# Nanobody recognition of a bacterial GIY-YIG nuclease family protein

A surface that mixes hydrocarbon with charged and amide groups poses two problems at once: a binder must fit the nonpolar parts while compensating the polar ones for the water they lose. The site considered here, on a bacterial GIY-YIG nuclease family protein, presented such a mixture to a nanobody. Both the structures of the complexes and the binding outcomes drawn from them were computed, not measured.

Target sequence: MSSWFLYLVRTERGALYTGVSTDVQRRLEQHDSGRGAKSLRGAGALRLAFCAEVGERARALSLEARVKRLGKAQKERLVAAQPPPDGLNELLEELSGHRGAASRSADEESS

Starting nanobody: EVQLVESGGGVVQPGGSLRLSCVASRISSFLPMMAWYRQTPGNQRDWLATIDNGGDTYYADSVKGRFTVSRDNAKNTVYLQMNSLRPEDTALYYCRDQTGSYWGQGTLVTVSS

Structure prediction before any mutation:
Amino acid sequence: MSSWFLYLVRTERGALYTGVSTDVQRRLEQHDSGRGAKSLRGAGALRLAFCAEVGERARALSLEARVKRLGKAQKERLVAAQPPPDGLNELLEELSGHRGAASRSADEESS
Amino acid sequence: EVQLVESGGGVVQPGGSLRLSCVASRISSFLPMMAWYRQTPGNQRDWLATIDNGGDTYYADSVKGRFTVSRDNAKNTVYLQMNSLRPEDTALYYCRDQTGSYWGQGTLVTVSS
């Protein structure tokens, strides 16, 4: 079984779009050929700005949903930080305004 | 299937420079998002630098200003230029395709007087 990846792509106009895939390169080639996501049609050349192996499909979908809730500035901070896969959950909590101190289940990376 | 071959490691004096290369073969029409890591015995691999497929670069604070990642698309090669080397830079250096699970075999850098 192939591992799942979380990725962000940057359009020529600078927008960041979030996706998940088991084969990110093939997915980007589909976008180049016009067979990719509808929201990316006509976006010009795409640049991969972030990519991390995240394991199981369910985890990938959960992380994707969390990243899609981020605003542009928060996505830019994620890209600039280039977190490793096991640091993603902690960073996402910080970017989502974790100053409310809500007791949330933290994803468990081994430490 | 992507294959990665690192080279350019060796022994160098403190203050010296080395240029590492990572040649990728059997790649599609996209060059992947590539990163450099290093590892000392008993420790995790530390991220150093990333270059995306558009040429934007990102650096860990520990190497910013001393190391430069670059790529040559015509040769399917990613480079790590390491300047002002210090003994604590002694490590096994890896390149990685961040879109896959592949690691190179590593190239050893020893900084020693």

Residues are numbered sequentially along each chain, not by an antibody scheme. In the starting model, binder Met33 in CDR1 lay against a target strand at Leu48, Ala49 and Phe50. Binder Tyr58 in CDR2 met target Val79 and Gln82, while CDR3 reached target Val24, Gln25, Cys51 and Glu53. This design served as the first lead.

## T99V

The CDR3 mutation T99V gave a predicted loss. Binder Thr99 had rested against target Val24, Gln25 and Cys51 and hydrogen-bonded to Gln25, whereas the valine candidate could not be placed reliably. Valine has a similar shape but no hydroxyl, which suggests that the hydrogen bond mattered.

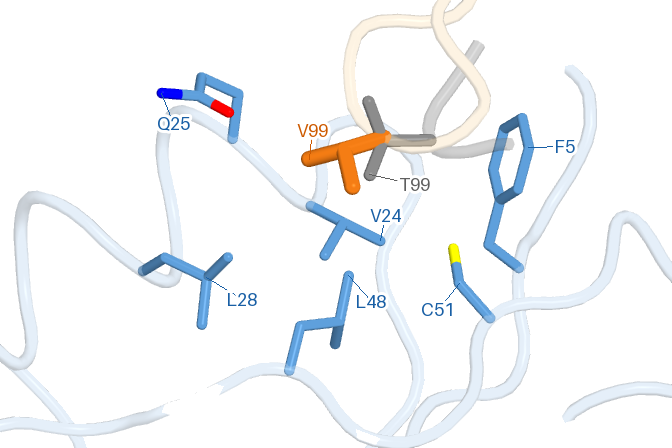
T99V is shown with target residues including Val24, Gln25 and Cys51, the old side chain in gray, the new in orange and the target in blue. In every panel, a dashed line is a polar contact in that particular model; the description keeps to bonds found in a majority of the models.

## Y58S

Y58S was predicted to be deleterious. Serine removed the ring that had lain against target Val79 and Gln82, and no dependable binding geometry emerged. It was probably too short to cover that surface.

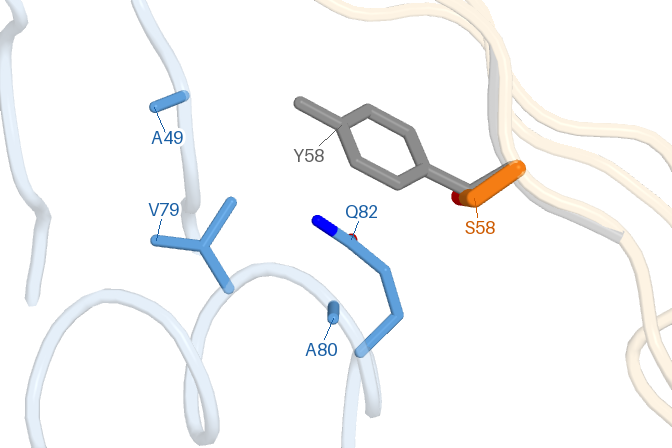
Y58S is laid onto the earlier pose beside target Ala49, Val79, Ala80 and Gln82.

## F30P

In CDR1, F30P was predicted to be neutral and was not retained. Binder Phe30 had only grazed target Gln25, and proline made no persistent contact, so there was apparently little to lose.

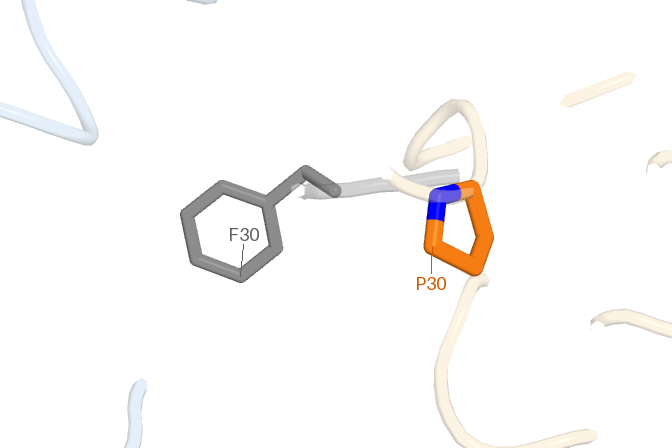
F30P is shown with the old binder laid onto the new pose and no target residue near enough to draw.

## Y58V

A large predicted loss followed Y58V. The tyrosine contacts with target Val79 and Gln82 gave way to an uncertain placement. Hydrophobicity alone seemed insufficient, since a short, branched side chain offers neither the reach nor the flat face of a ring.

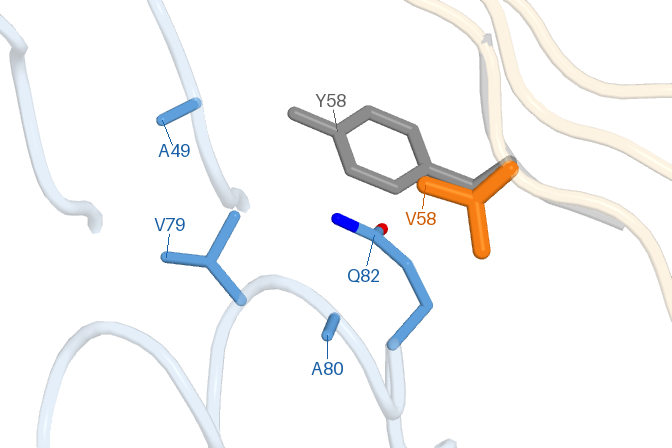
Y58V is superimposed on the earlier pose near target Val79, Ala80 and Gln82.

## Y58R

Y58R produced a predicted loss. Arginine kept contact with target Gln82, but lost Val79 and came close to target Arg10. Its length may have preserved part of the packing at the cost of repulsion between positive charges.

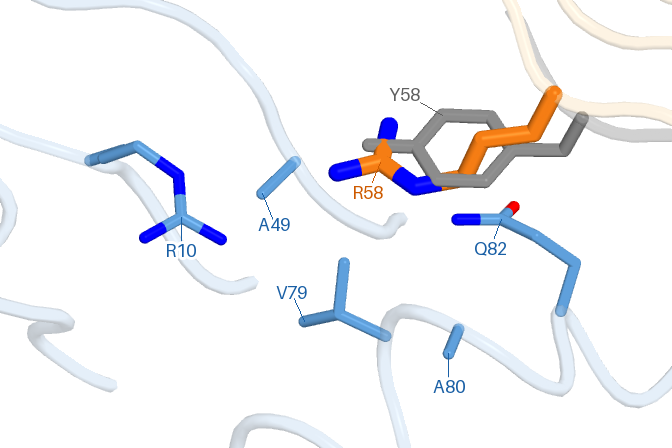
Y58R appears with target Arg10, Val79, Ala80 and Gln82.

## M33L

M33L brought a large predicted gain, and this candidate became the current lead. Leucine kept the contacts of methionine with target Leu48, Ala49 and Phe50 and added Cys51. Elsewhere, target Gln82 gained packing from binder Thr50 and a hydrogen bond from binder Gln98, although the salt bridge from binder Arg96 to target Glu53 was lost. Similar in size to methionine but less flexible, leucine plausibly fitted the strand with a smaller entropic cost.

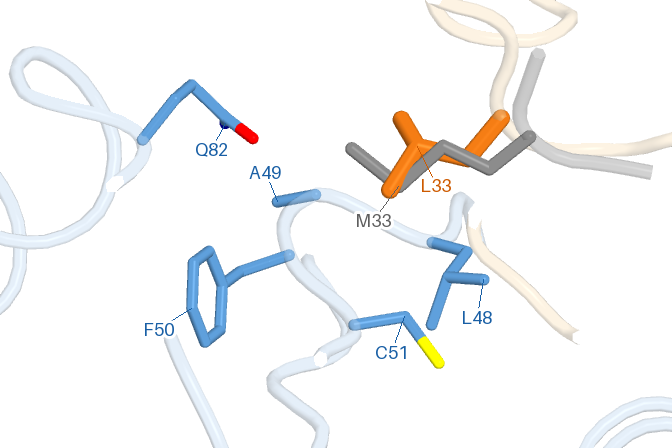
M33L is shown against target Leu48, Ala49, Phe50, Cys51 and Gln82.

## D97Y

Added to the new lead, D97Y was predicted to be deleterious. Tyrosine hydrogen-bonded to target Gln25, which aspartate had only brushed, and binder Asn53 settled against target Arg47. However, hydrogen bonds from binder Thr99, Gln98 and the Gly54 backbone to target Gln25, Gln82 and Arg47, respectively, disappeared. The bulky ring seemingly disturbed more than it supplied.

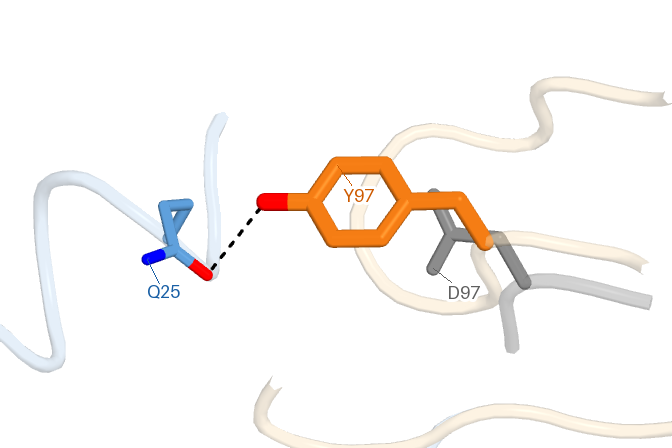
D97Y is drawn beside target Gln25.

## N53I

The CDR2 mutation N53I yielded a predicted gain and joined M33L in the current lead. Asparagine had scarcely reached target Arg47, whereas isoleucine lay against it, perhaps using the hydrocarbon stem of the arginine. The salt bridge from binder Arg96 to target Glu53 returned. These additions apparently outweighed the loss of hydrogen bonds from binder Gly54 to target Arg47 and from binder Gln98 to target Cys51 and Gln82.

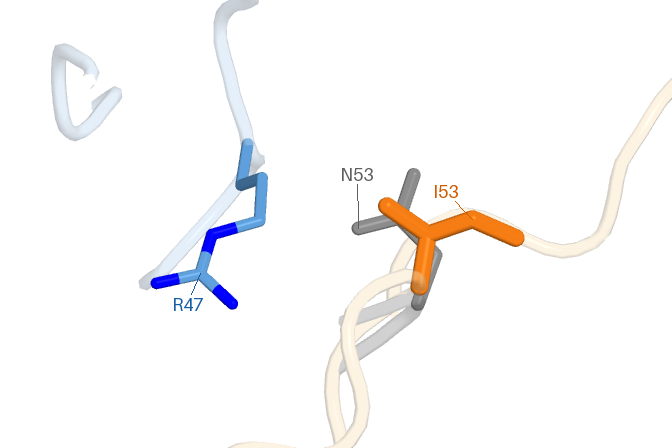
N53I is shown next to target Arg47.

## G54K

G54K was predicted to be strongly deleterious. Binder Gly54 had sat at the edge of target Arg47, and the lysine candidate had no reliable pose. Charge repulsion or the loss of a backbone conformation suited to glycine could have been responsible.

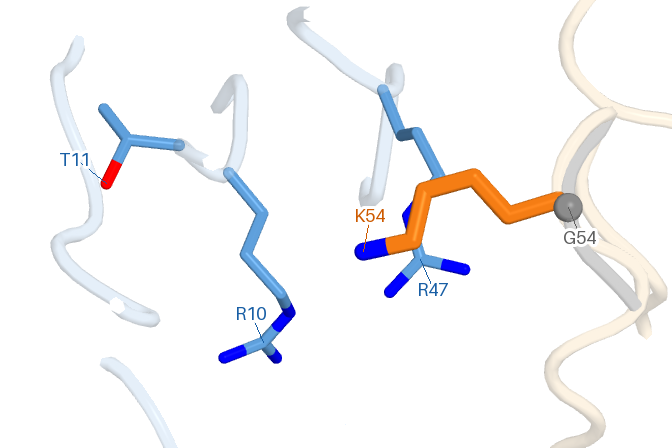
G54K is laid onto the earlier pose near target Arg10, Thr11 and Arg47.

## L33D

With L33D came a large predicted loss. Leucine had covered the target strand from Leu48 to Cys51, but aspartate left the complex poorly defined. Burying a carboxylate against this mostly nonpolar patch would probably cost hydration without providing a charged partner.

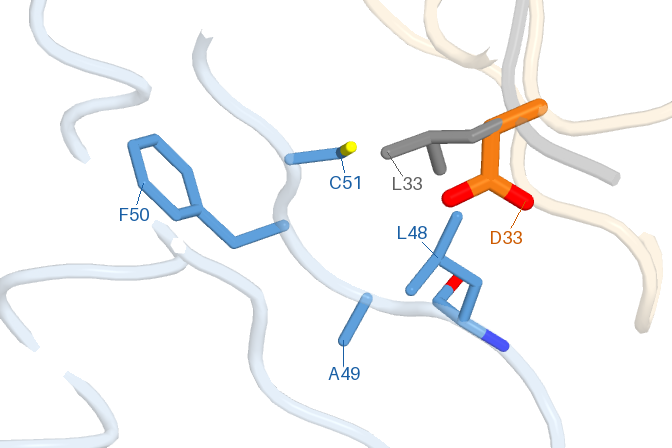
L33D is superimposed on the earlier pose at target Leu48, Ala49, Phe50 and Cys51.

## Q98E

Q98E left predicted binding essentially unchanged and was not carried forward. Glutamine had made glancing contacts with target Phe5, Cys51 and Gln82, and glutamate kept the first two. Binder Tyr58 gained contact with target Gln82, while binder Arg96 lost its salt bridge to target Glu53.

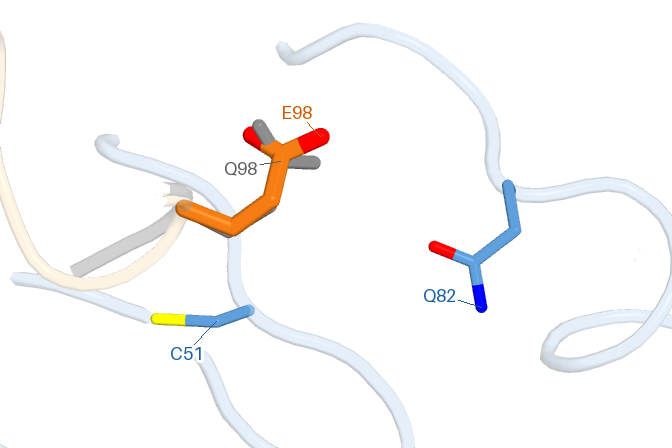
Q98E appears with target Cys51 and Gln82.

## D56N

D56N was predicted to be neutral, so the current lead stood. The salt bridge from binder Asp56 to target Arg47 dwindled to a marginal contact. That pairing seemed dispensable, possibly because binder Asp52 also engaged the same arginine.

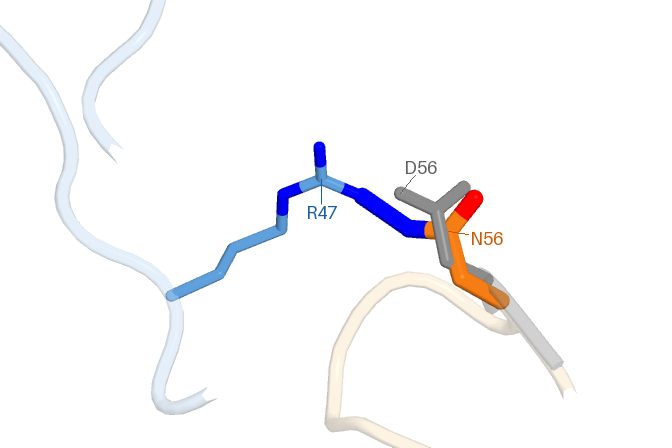
D56N is drawn beside target Arg47.

## Y58T

The Y58T candidate showed a large predicted loss. In the current lead, binder Tyr58 hydrogen-bonded to target Arg10 and rested on Val79 and Ala80; with threonine, no trustworthy arrangement was found. As with serine, a hydroxyl on a short side chain appeared unable to replace one carried on a ring.

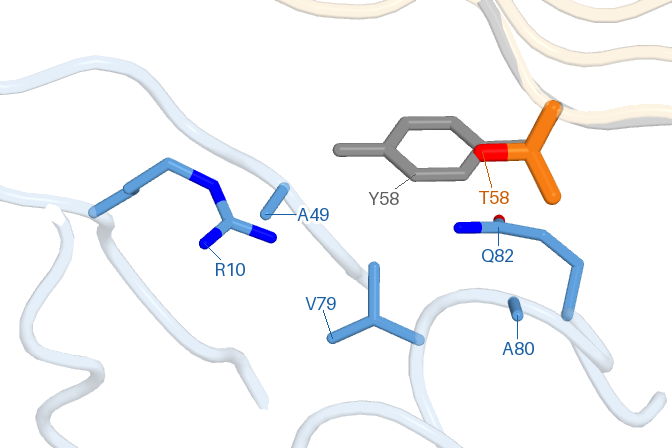
Y58T is laid onto the earlier pose near target Arg10, Val79, Ala80 and Gln82.

## L33F

L33F was predicted to be highly deleterious. Leucine had fitted against target Leu48 through Cys51, whereas the phenylalanine candidate could not be positioned with confidence. Taken with methionine and aspartate, this suggested that the position was restricted in size and shape as well as polarity.

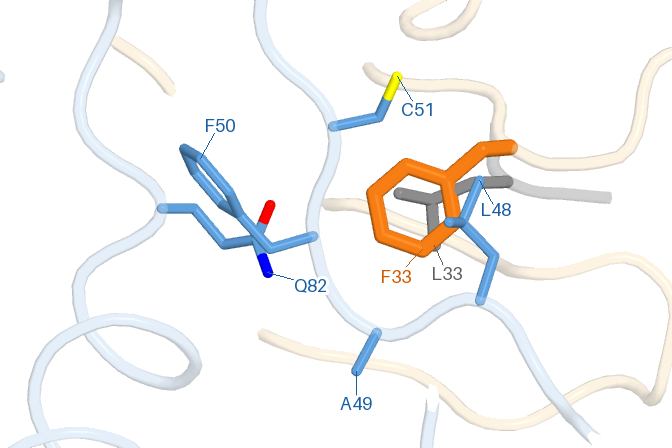
L33F is shown with target Leu48, Ala49, Phe50, Cys51 and Gln82.

## D52L

D52L caused a large predicted loss. Binder Asp52 had lain against target Arg47 in a salt bridge, but leucine met target Leu48 and Ala49 instead, and the nanobody shifted. Binder Pro32 exchanged target Gln25, Leu28 and Leu48 for Cys51, while binder Phe30 gained target Val24 and Gln25. The charge pair had probably helped to hold the interface in register.

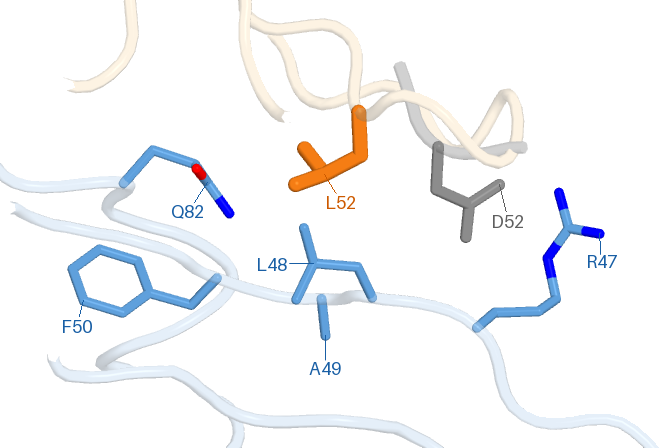
D52L appears with target Arg47, Leu48, Ala49, Phe50 and Gln82.

## Q98V

For Q98V, the result was a predicted loss. Valine kept the faint contacts of glutamine with target Phe5 and Cys51, but not Gln82. Binder Tyr58 gained target Gln82, and binder Arg96 lost its salt bridge. Because the same changes accompanied the neutral Q98E, the contacts did not explain the difference.

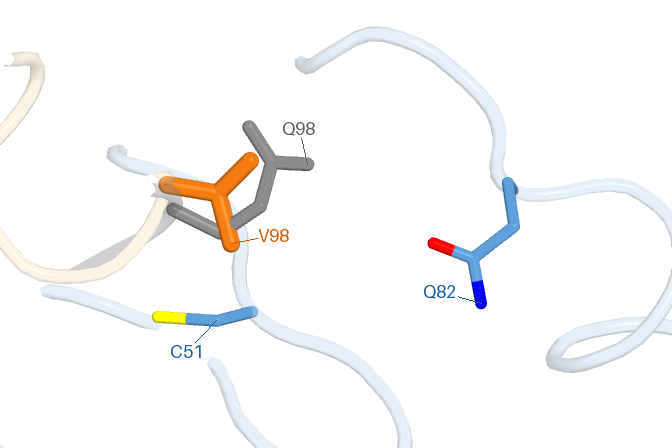
Q98V is drawn near target Cys51 and Gln82.

## F30K

F30K was predicted to be beneficial and was incorporated into the current lead. Binder Phe30 had by then come to rest on target Leu28. Lysine made no lasting target contact, although binder Tyr58 gained packing with target Gln82. Proline had been neutral here in the starting design, so ring removal alone was an unconvincing explanation. The benefit may have been indirect, and the contacts left its cause unclear.

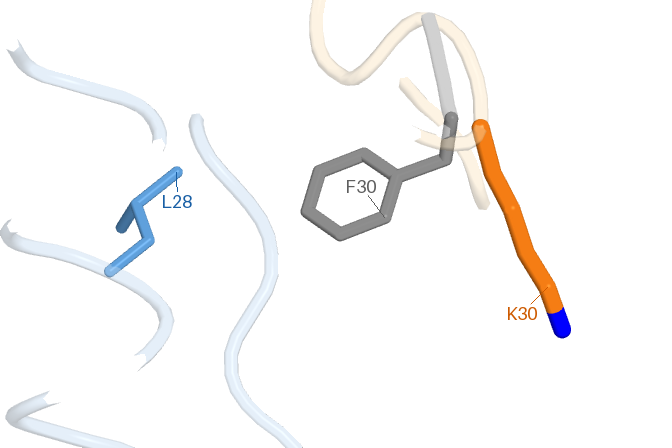
F30K is shown beside target Leu28.

## M33L+N53I+F30K

The best design overall carried M33L+N53I+F30K, with a large predicted gain over the start and a confidently modeled interface.

Final nanobody: EVQLVESGGGVVQPGGSLRLSCVASRISSKLPLMAWYRQTPGNQRDWLATIDIGGDTYYADSVKGRFTVSRDNAKNTVYLQMNSLRPEDTALYYCRDQTGSYWGQGTLVTVSS

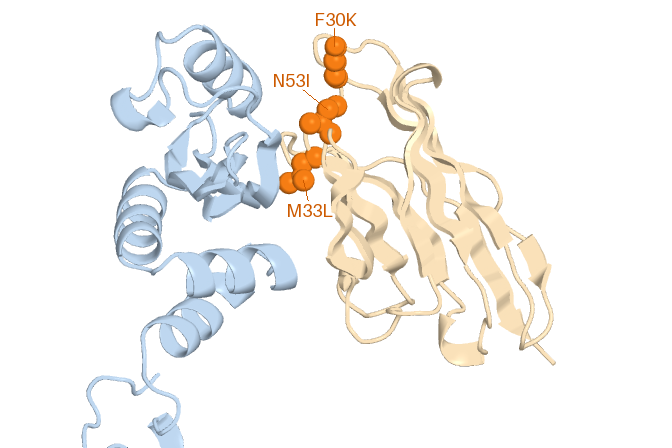
The final complex is shown with the target in pale blue, the binder in pale orange and the side chains of M33L+N53I+F30K as orange spheres.

The predictions favored a medium-sized aliphatic residue at binder position 33, with leucine the best of those tried against target Leu48, Ala49 and Phe50. They also favored binder Tyr58 over target Val79, Ala80 and Gln82, and the hydroxyl of binder Thr99 beside target Gln25. Target Arg47 was best served by a negative charge at binder position 52, nonpolar packing at 53 and glycine at 54. At the periphery, the binder benefited from Lys30 and tolerated Asn56 or Glu98.

On the binder, the predictions argued against aspartate or phenylalanine at 33, short or positively charged residues at 58, leucine at 52, lysine at 54, tyrosine at 97 and valine at 98 or 99. Overall, they favored a closely sized nonpolar center, flanked by an aromatic ring and held in place by specific polar partners.